# Side-chain swaps in a nanobody against a peptidase domain

The target was a peptidase S24/S26A/S26B/S26C domain-containing protein from the Microgenomates group.

Target sequence: MFLSLLKVKGHSMEPMMKNGSFFMASSIPFWFAEPKKGDVILFGAEGKNIVKKIVKIQNRKYFIEGENRLDSKRFAPIGKKDIAGKIIFKF

Starting nanobody, numbered sequentially along the chain: QVQLQESGGGLVQPGGSLRLSCAASGSTSGIVVMGWYRQAPGKQRELVAAIAINGSTIYADSVKGRFTISRDNAKNTVYLQMNSLKPEDTAVYYCTANDLLRKRDYWGQGTQVTVSS

A model of the two together, with the target as the first chain:
Amino acid sequence: MFLSLLKVKGHSMEPMMKNGSFFMASSIPFWFAEPKKGDVILFGAEGKNIVKKIVKIQNRKYFIEGENRLDSKRFAPIGKKDIAGKIIFKF
Amino acid sequence: QVQLQESGGGLVQPGGSLRLSCAASGSTSGIVVMGWYRQAPGKQRELVAAIAINGSTIYADSVKGRFTISRDNAKNTVYLQMNSLKPEDTAVYYCTANDLLRKRDYWGQGTQVTVSS
């Protein structure tokens, strides 16, 4: 994913990213640096592009969570290959 | 640094059309997205449309189907073709550009669009 303009669907990243807002994601930042704690990333799961925040890195796995703690959907830790890009701009 | 020069605003009747232009100059090599926001009196500034360097576009729901954003890569210029204008489109329109690597946003000074009988 070089650059993508996307629309937020769902509430799991609220209040940081509101449902219906637009953002840009890109793989370009990860050409120069490894993903780190605090990065908001886009990854593929269940046939969807999903936005979450990296909260922990252990044994080359990335632990990810939403910003809205009332949204309880959780995902298993992911590998670097699963990360499609970093959120670089919110409209 | 980048300068954005807007043009094309003005007064138009309902149902009319305008074409806004925004030319970017200066150190533009890091710009990955350009677009327009608008702000009407008493309202918050809102995204209207944006276009990325790969040609990808987004539109606010309120303008989709009536406005078209495009880019002339050779001129570092983006255009907003505004058709079927309504009084609720009245606002100051701001051109913006985002530099990915420098993490900077650039804004024009704004151009007034007034849709009125």

All structures here were predicted, and the binding outcomes were computed from them rather than measured.

## Design 1: Val32Arg

The first swap put arginine in place of the nanobody's Val32, a CDR1 residue that rested against the target's Met24. Predicted binding fell sharply relative to the parent, meaning the best design so far. No reliable complex emerged, probably because a long, charged side chain fitted badly against greasy methionine.

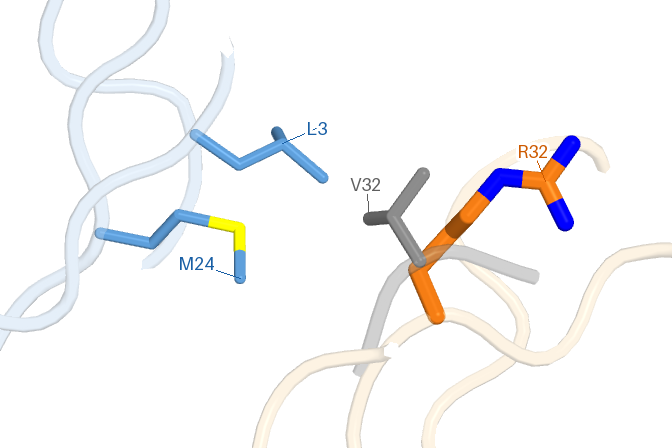
Val32Arg beside the target's Leu3 and Met24, with the old side chain gray, the new one orange and target residues blue. Only one of the repeated predictions is pictured each time, with dashes for its possible hydrogen bonds; the text follows the consensus of the predictions, so the two can differ.

## Design 2: Ser56Lys

Ser56, in CDR2, lay against the target's Leu5. With lysine there, modelled binding was far weaker than the parent's. The nanobody's placement became uncertain, and either lysine's length or its positive charge could have been responsible.

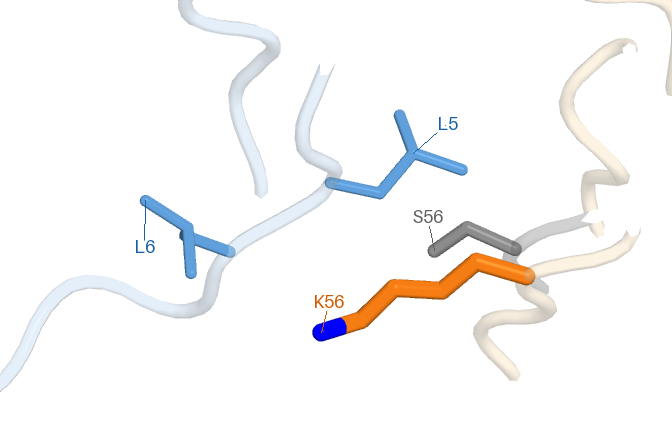
Ser56Lys with the target's Leu5 and Leu6.

## Design 3: Ser56Asp

The same serine next to the target's Leu5 became aspartate. This variant was expected to bind about as well as the parent, which was retained. Asp56 kept the contact and added a hydrogen bond to Leu5's backbone, a gain perhaps offset by the cost of drawing a charge out of water.

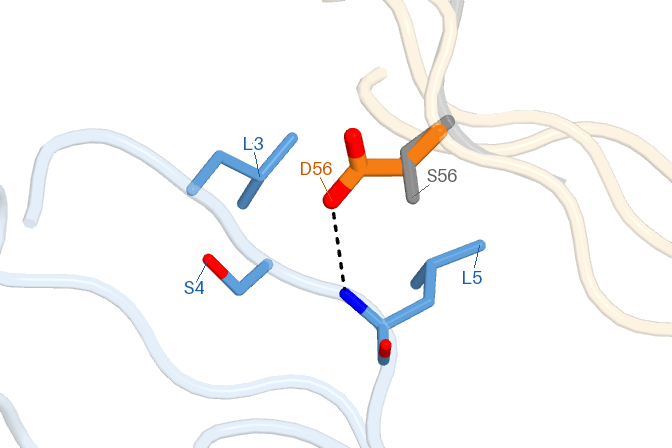
Ser56Asp with the target's Leu3, Ser4 and Leu5.

## Design 4: Ile58Val

Ile58, in CDR2, nestled against the target's Leu5, Phe22 and Phe91. Shortening it to valine was predicted to be detrimental to binding, and left no dependable binding pose. Valine is one carbon smaller, which suggested that this hydrophobic cluster needed isoleucine's full reach.

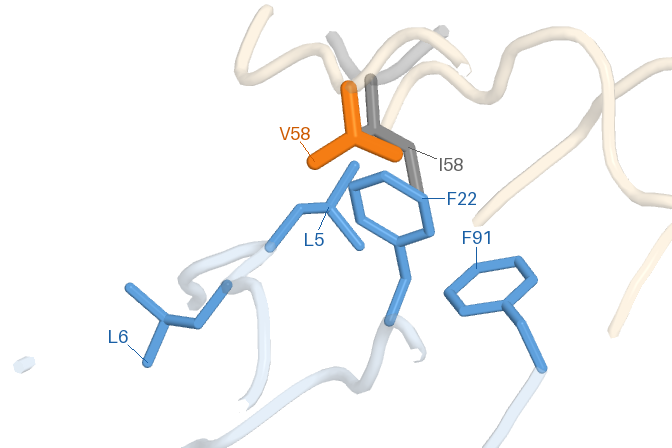
Ile58Val with the target's Leu5, Phe22 and Phe91.

## Design 5: Ile51Leu + Ala52Asp + Ile58Phe

Within CDR2, Ile51 grazed the target's Leu5, Ala52 sat against it, and Ile58 met Leu5, Phe22 and Phe91. Swapping all three gave a much poorer predicted binder than the parent, with no trustworthy pose. A charge beside leucine and a bulky ring in the cluster were both plausible causes, but this design could not separate them.

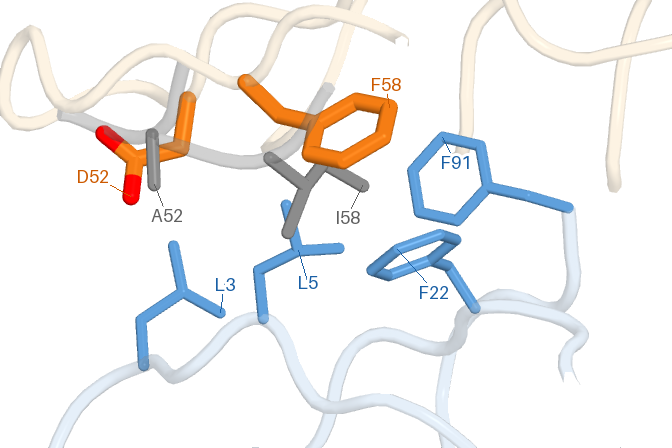
Ala52Asp and Ile58Phe with the target's Leu3, Leu5, Phe22 and Phe91.

## Design 6: Val32Tyr

Val32, the neighbor of the target's Met24, became tyrosine. Relative to the parent, the swap weakened the computed association, and the complex could not be modelled with confidence. Together with the arginine result, this hinted that the site preferred a compact, nonpolar side chain.

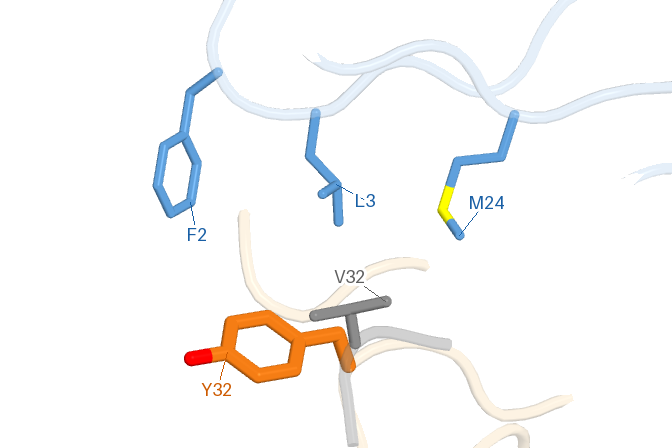
Val32Tyr with the target's Phe2, Leu3 and Met24.

## Design 7: Ile58Trp

Tryptophan replaced Ile58 among the target's Leu5, Phe22 and Phe91. Predicted binding went steeply downward, and no convincing pose remained. Aromatic rings often pair well, but this double ring was probably too large for the space.

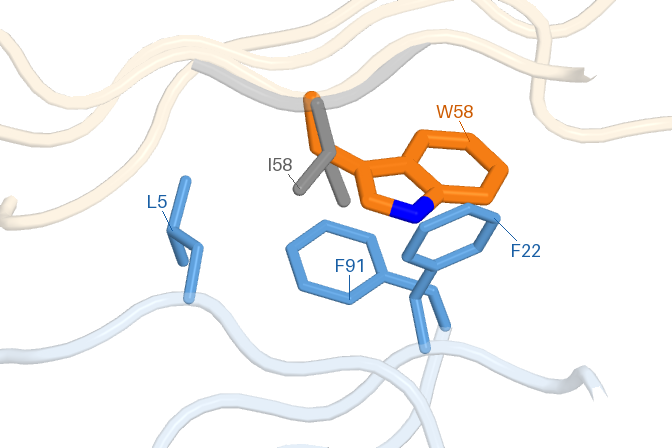
Ile58Trp overlaid on the parent's pose, with the target's Leu5, Phe22 and Phe91.

## Design 8: Val33Ile + Ile58Asp + Leu100Tyr

Val33 in CDR1 touched the target's Met24 and Phe91, Ile58 met its Leu5, Phe22 and Phe91, and Leu100 in CDR3 leaned on its Ile28 and Ile88. The triple variant's modelled binding was far below the parent's, and its pose was unresolved. Burying aspartate in a hydrophobic cluster looked costly, though the two larger side chains may also have crowded the interface.

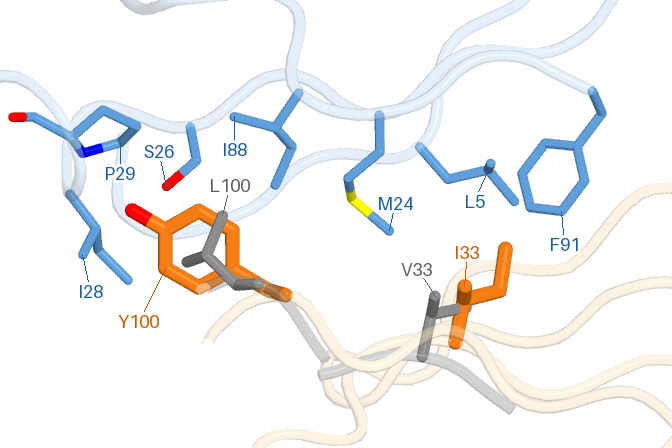
Val33Ile and Leu100Tyr with the target's Met24, Ile28, Ile88 and Phe91.

## Design 9: Ala52Tyr + Ile58Trp + Leu100Lys

Ala52 and Ile58 shared the target's Leu5, with Ile58 also reaching Phe22 and Phe91, while Leu100 covered the target's Ile28 and Ile88. The variant was expected to bind much more weakly than the parent and had no credible pose. Ile58Trp had caused a large drop alone, so little could be learned about the other swaps.

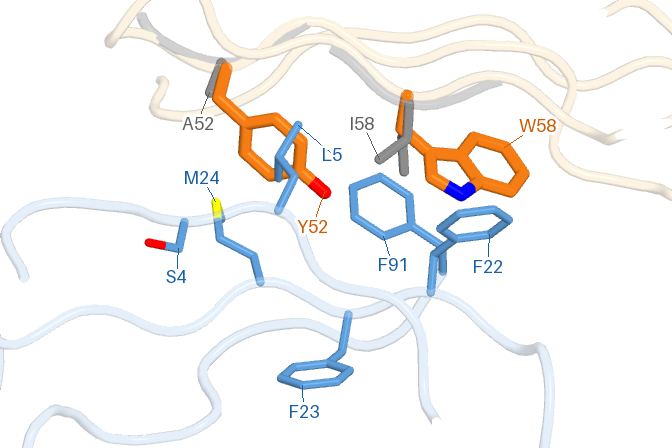
Ala52Tyr and Ile58Trp overlaid on the parent's pose, with the target's Leu5, Phe22, Met24 and Phe91.

## Design 10: Asp105Leu

Asp105, in CDR3, lay against the target's Phe89. Changing it to leucine was predicted to benefit binding, and this design became the parent.

Leu105 itself made no consistent contact. The nanobody's Val32 moved from the target's Met24 to Phe89, while its Ala50 and Ile58 lost touch with Phe91. These shifts did not clearly explain the gain, though removing a negative charge from beside an aromatic ring may have helped.

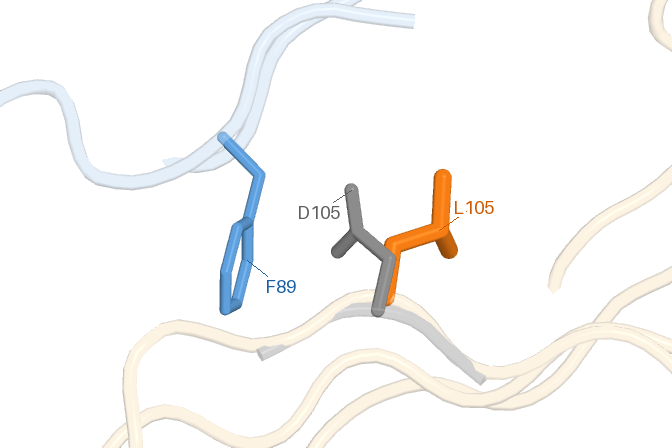
Asp105Leu with the target's Phe89.

## Design 11: Leu100Asp

Leu100 lay across the target's Ile28 and Ile88. Aspartate there made a far poorer predicted binder than the parent, with no settled pose. The two isoleucine side chains offered nothing to pair with a charge, so the swap likely traded hydrophobic contact for a desolvation penalty.

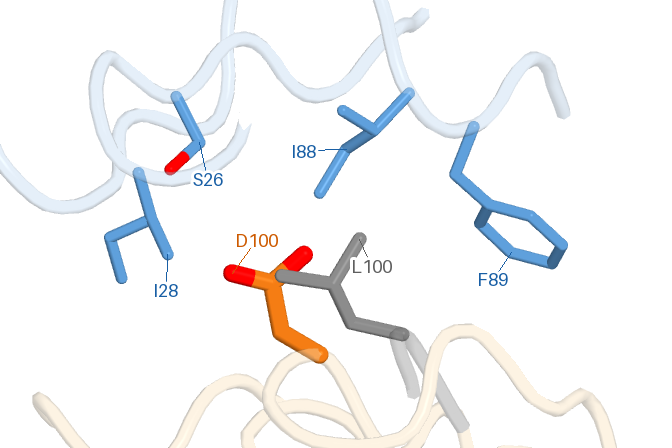
Leu100Asp with the target's Ile28, Ile88 and Phe89.

## Design 12: Ala52Trp + Asn54Leu + Thr57Glu

In CDR2, Ala52 pressed against the target's Leu5, Asn54 hydrogen-bonded to the backbone of its Leu3, and Thr57 brushed Leu5. Together the swaps greatly weakened the computed association, leaving the pose in doubt. Tryptophan may have overfilled alanine's small space, but no single swap could be blamed.

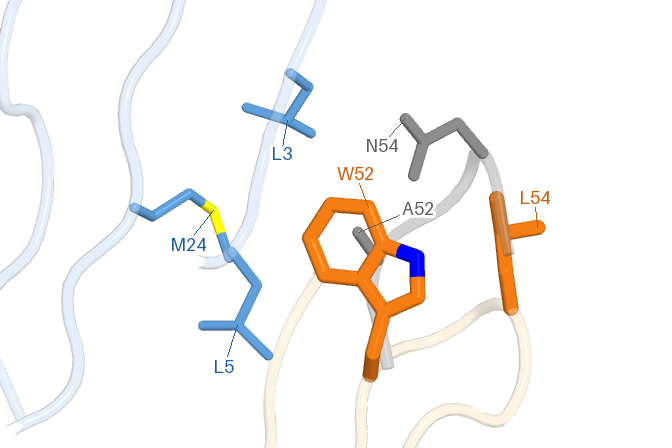
Ala52Trp and Asn54Leu with the target's Leu3, Leu5 and Met24.

## Design 13: Asn54Thr

Asn54, with its hydrogen bond to the backbone of the target's Leu3, became threonine. Predicted binding moved upward, and the new parent carried both Asp105Leu and Asn54Thr.

Thr54 lacked that bond and only skimmed the target's Phe2 and Leu3, while the nanobody's Leu100 gained contact with Phe89. The hydrogen bond appeared dispensable, and threonine's methyl group may have suited its nonpolar neighbors better.

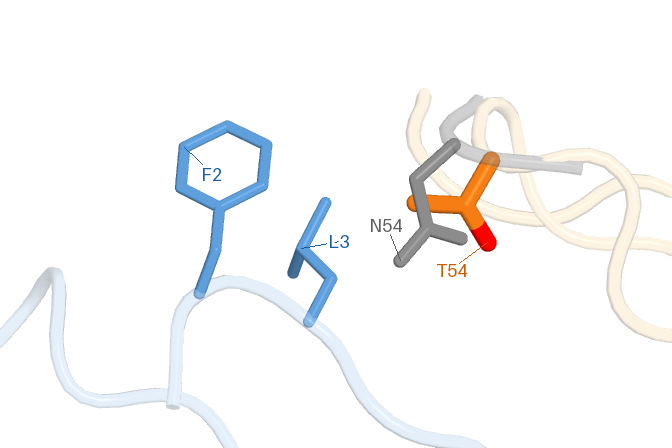
Asn54Thr with the target's Phe2 and Leu3.

## Design 14: Ile58Phe

In this parent, Ile58 again touched the target's Leu5, Phe22 and Phe91. With phenylalanine as the only swap, modelled binding was far weaker, and no reliable complex formed. Smaller and larger hydrophobic residues had both lost ground here, suggesting that shape mattered as well as greasiness.

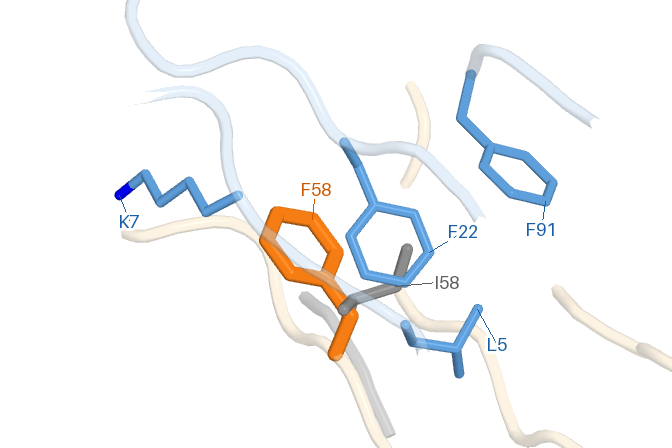
Ile58Phe with the target's Leu5, Phe22 and Phe91.

## Design 15: Ser56Asp + Asn98Gly + Lys103Arg

Ser56 lightly touched the target's Leu5. In CDR3, Asn98 rested on the target's Phe89 and Phe91, and Lys103 had no lasting contact. The combination was expected to bind more weakly than the parent.

Asp56 only grazed the target's Leu3, Ser4 and Leu5, Gly98 hardly reached Phe89, and Arg103 sat near the target's like-charged Lys86. Phe89 lost the nanobody's Val32 and Leu100 but gained Val33 and Leu105, while framework Tyr37 met Phe91. Repulsion or lost packing could each have contributed.

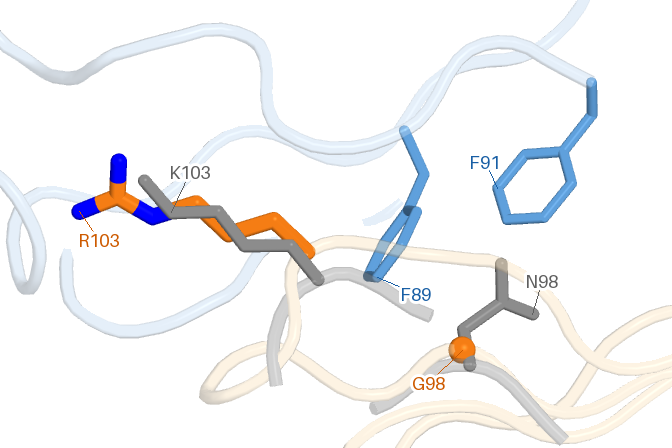
Asn98Gly and Lys103Arg with the target's Phe89 and Phe91.

## Design 16: Leu100Pro

Leu100 now spanned the target's Ile28, Ile88 and Phe89. Proline in its place was predicted to harm binding.

Pro100 kept Ile88 and picked up Met24, but gave up Ile28 and Phe89. Other contacts shifted too, with the nanobody's Ile53 leaving the target's Leu3 and Thr54 bonding to Leu3's backbone. The short, rigid ring probably could not cover the surface that leucine had.

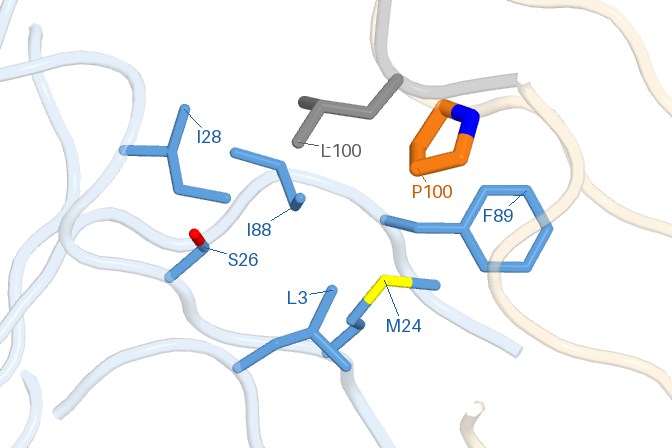
Leu100Pro with the target's Met24, Ile28, Ile88 and Phe89.

## Design 17: Asn98Val

Valine replaced Asn98, which lay against the target's Phe89 and Phe91. The result was a poorer predicted binder than the parent.

Val98 held only Phe89. The nanobody's Leu100 lost the target's Ile28 and its Ile53 lost Leu3, although Thr54 gained a hydrogen bond to Leu3's backbone. Branching close to the main chain may have nudged CDR3 out of position.

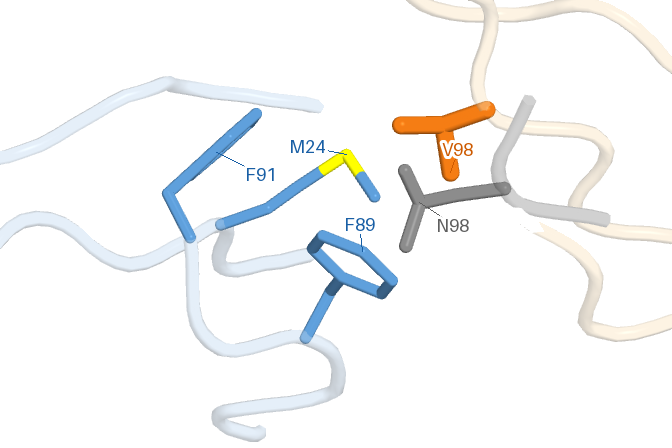
Asn98Val with the target's Met24, Phe89 and Phe91.

## Design 18: Thr28Ile + Asn98Gly + Leu105Trp

The nanobody's Thr28, in CDR1, and Leu105 had no regular target contacts, while Asn98 touched the target's Phe89 and Phe91. Relative to the parent, these swaps strengthened the computed association, and all three were carried forward.

Trp105 settled against Phe89 and Phe91, Gly98 just brushed Phe89, and the nanobody's new Ile28 stayed out of contact. Val32, Val33 and Ala50 gained the target's Met24, Phe89 and Phe91 respectively, while Leu100 lost Phe89. Glycine may have made room for tryptophan to cover the two rings, which would fit its failure to rescue Design 15, where position 105 was leucine. None of the swaps was tested alone, however.

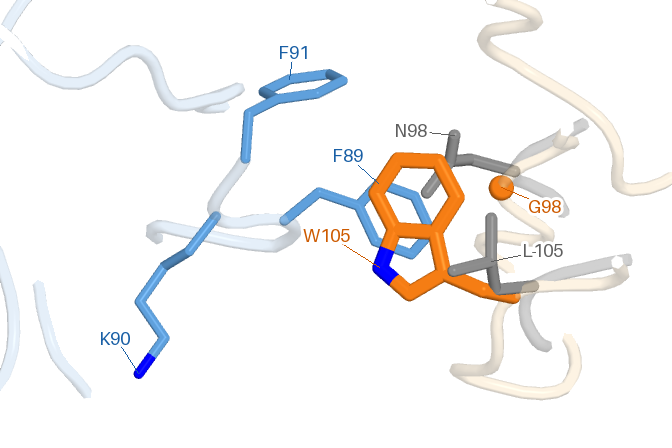
Asn98Gly and Leu105Trp with the target's Phe89, Lys90 and Phe91.

## Design 19: Ile58Leu + Gly98Leu + Arg104Ser

Ile58 contacted the target's Leu5, Phe22 and Phe91, while Gly98 and Arg104 in CDR3 only skimmed its Phe89. Predicted binding dropped steeply, and the pose became unreliable. Leucine might have fitted poorly at 58 or crowded Trp105 from position 98, but the swaps' effects could not be untangled.

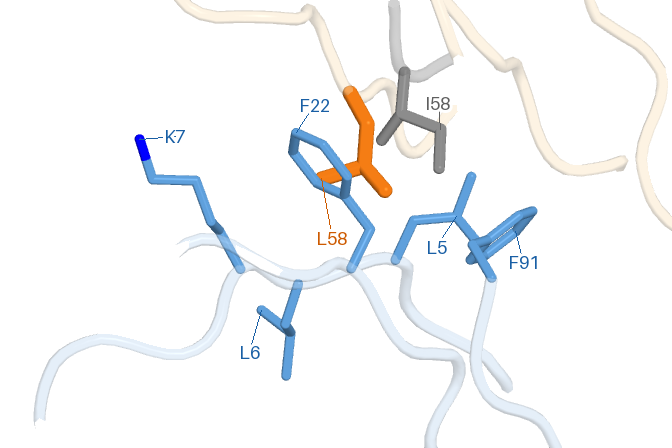
Ile58Leu with the target's Leu5, Phe22 and Phe91.

## The best design

Design 18 was the best overall, with a confidently modelled interface and far stronger predicted binding than the starting nanobody. Its net changes were Thr28Ile + Asn54Thr + Asn98Gly + Asp105Trp.

Final sequence: QVQLQESGGGLVQPGGSLRLSCAASGSISGIVVMGWYRQAPGKQRELVAAIAITGSTIYADSVKGRFTISRDNAKNTVYLQMNSLKPEDTAVYYCTAGDLLRKRWYWGQGTQVTVSS

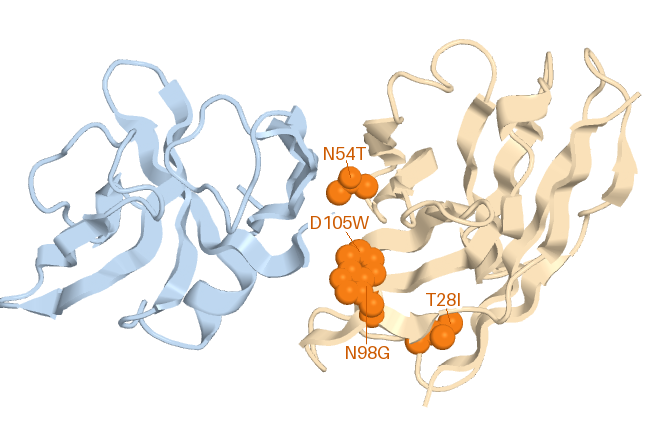
The whole final complex, with the target pale blue, the nanobody pale orange and side chains that differ from the start as orange spheres.

## What this target wants

The predictions favored close-fitting hydrophobic cover for the target's strands, especially Leu5, Phe22, Met24 and Phe89, and for its terminal Phe91. The nanobody's Ile58 anchored the Leu5, Phe22 and Phe91 cluster, and every design that replaced it fared worse. Compact Val32 and Val33 covered Met24 and Phe89, Leu100 bridged the target's Ile28 and Ile88, and Leu47 and Ala50 added contact with Phe91.

Along CDR2, the models favored keeping a small Ala52 by the target's Leu5 and Ile53 by its Leu3, with threonine at 54 beside Phe2 and Leu3. Position 56 accepted serine or aspartate. In CDR3, an uncharged, hydrophobic residue at 105 was preferred, and the best combination included tryptophan there with glycine at 98.

The predictions argued against arginine or tyrosine at 32, lysine at 56, valine or aromatic rings at 58, valine at 98, and aspartate or proline at 100. An extra hydrogen bond never guaranteed a gain, so the models favored protecting the hydrophobic fit first.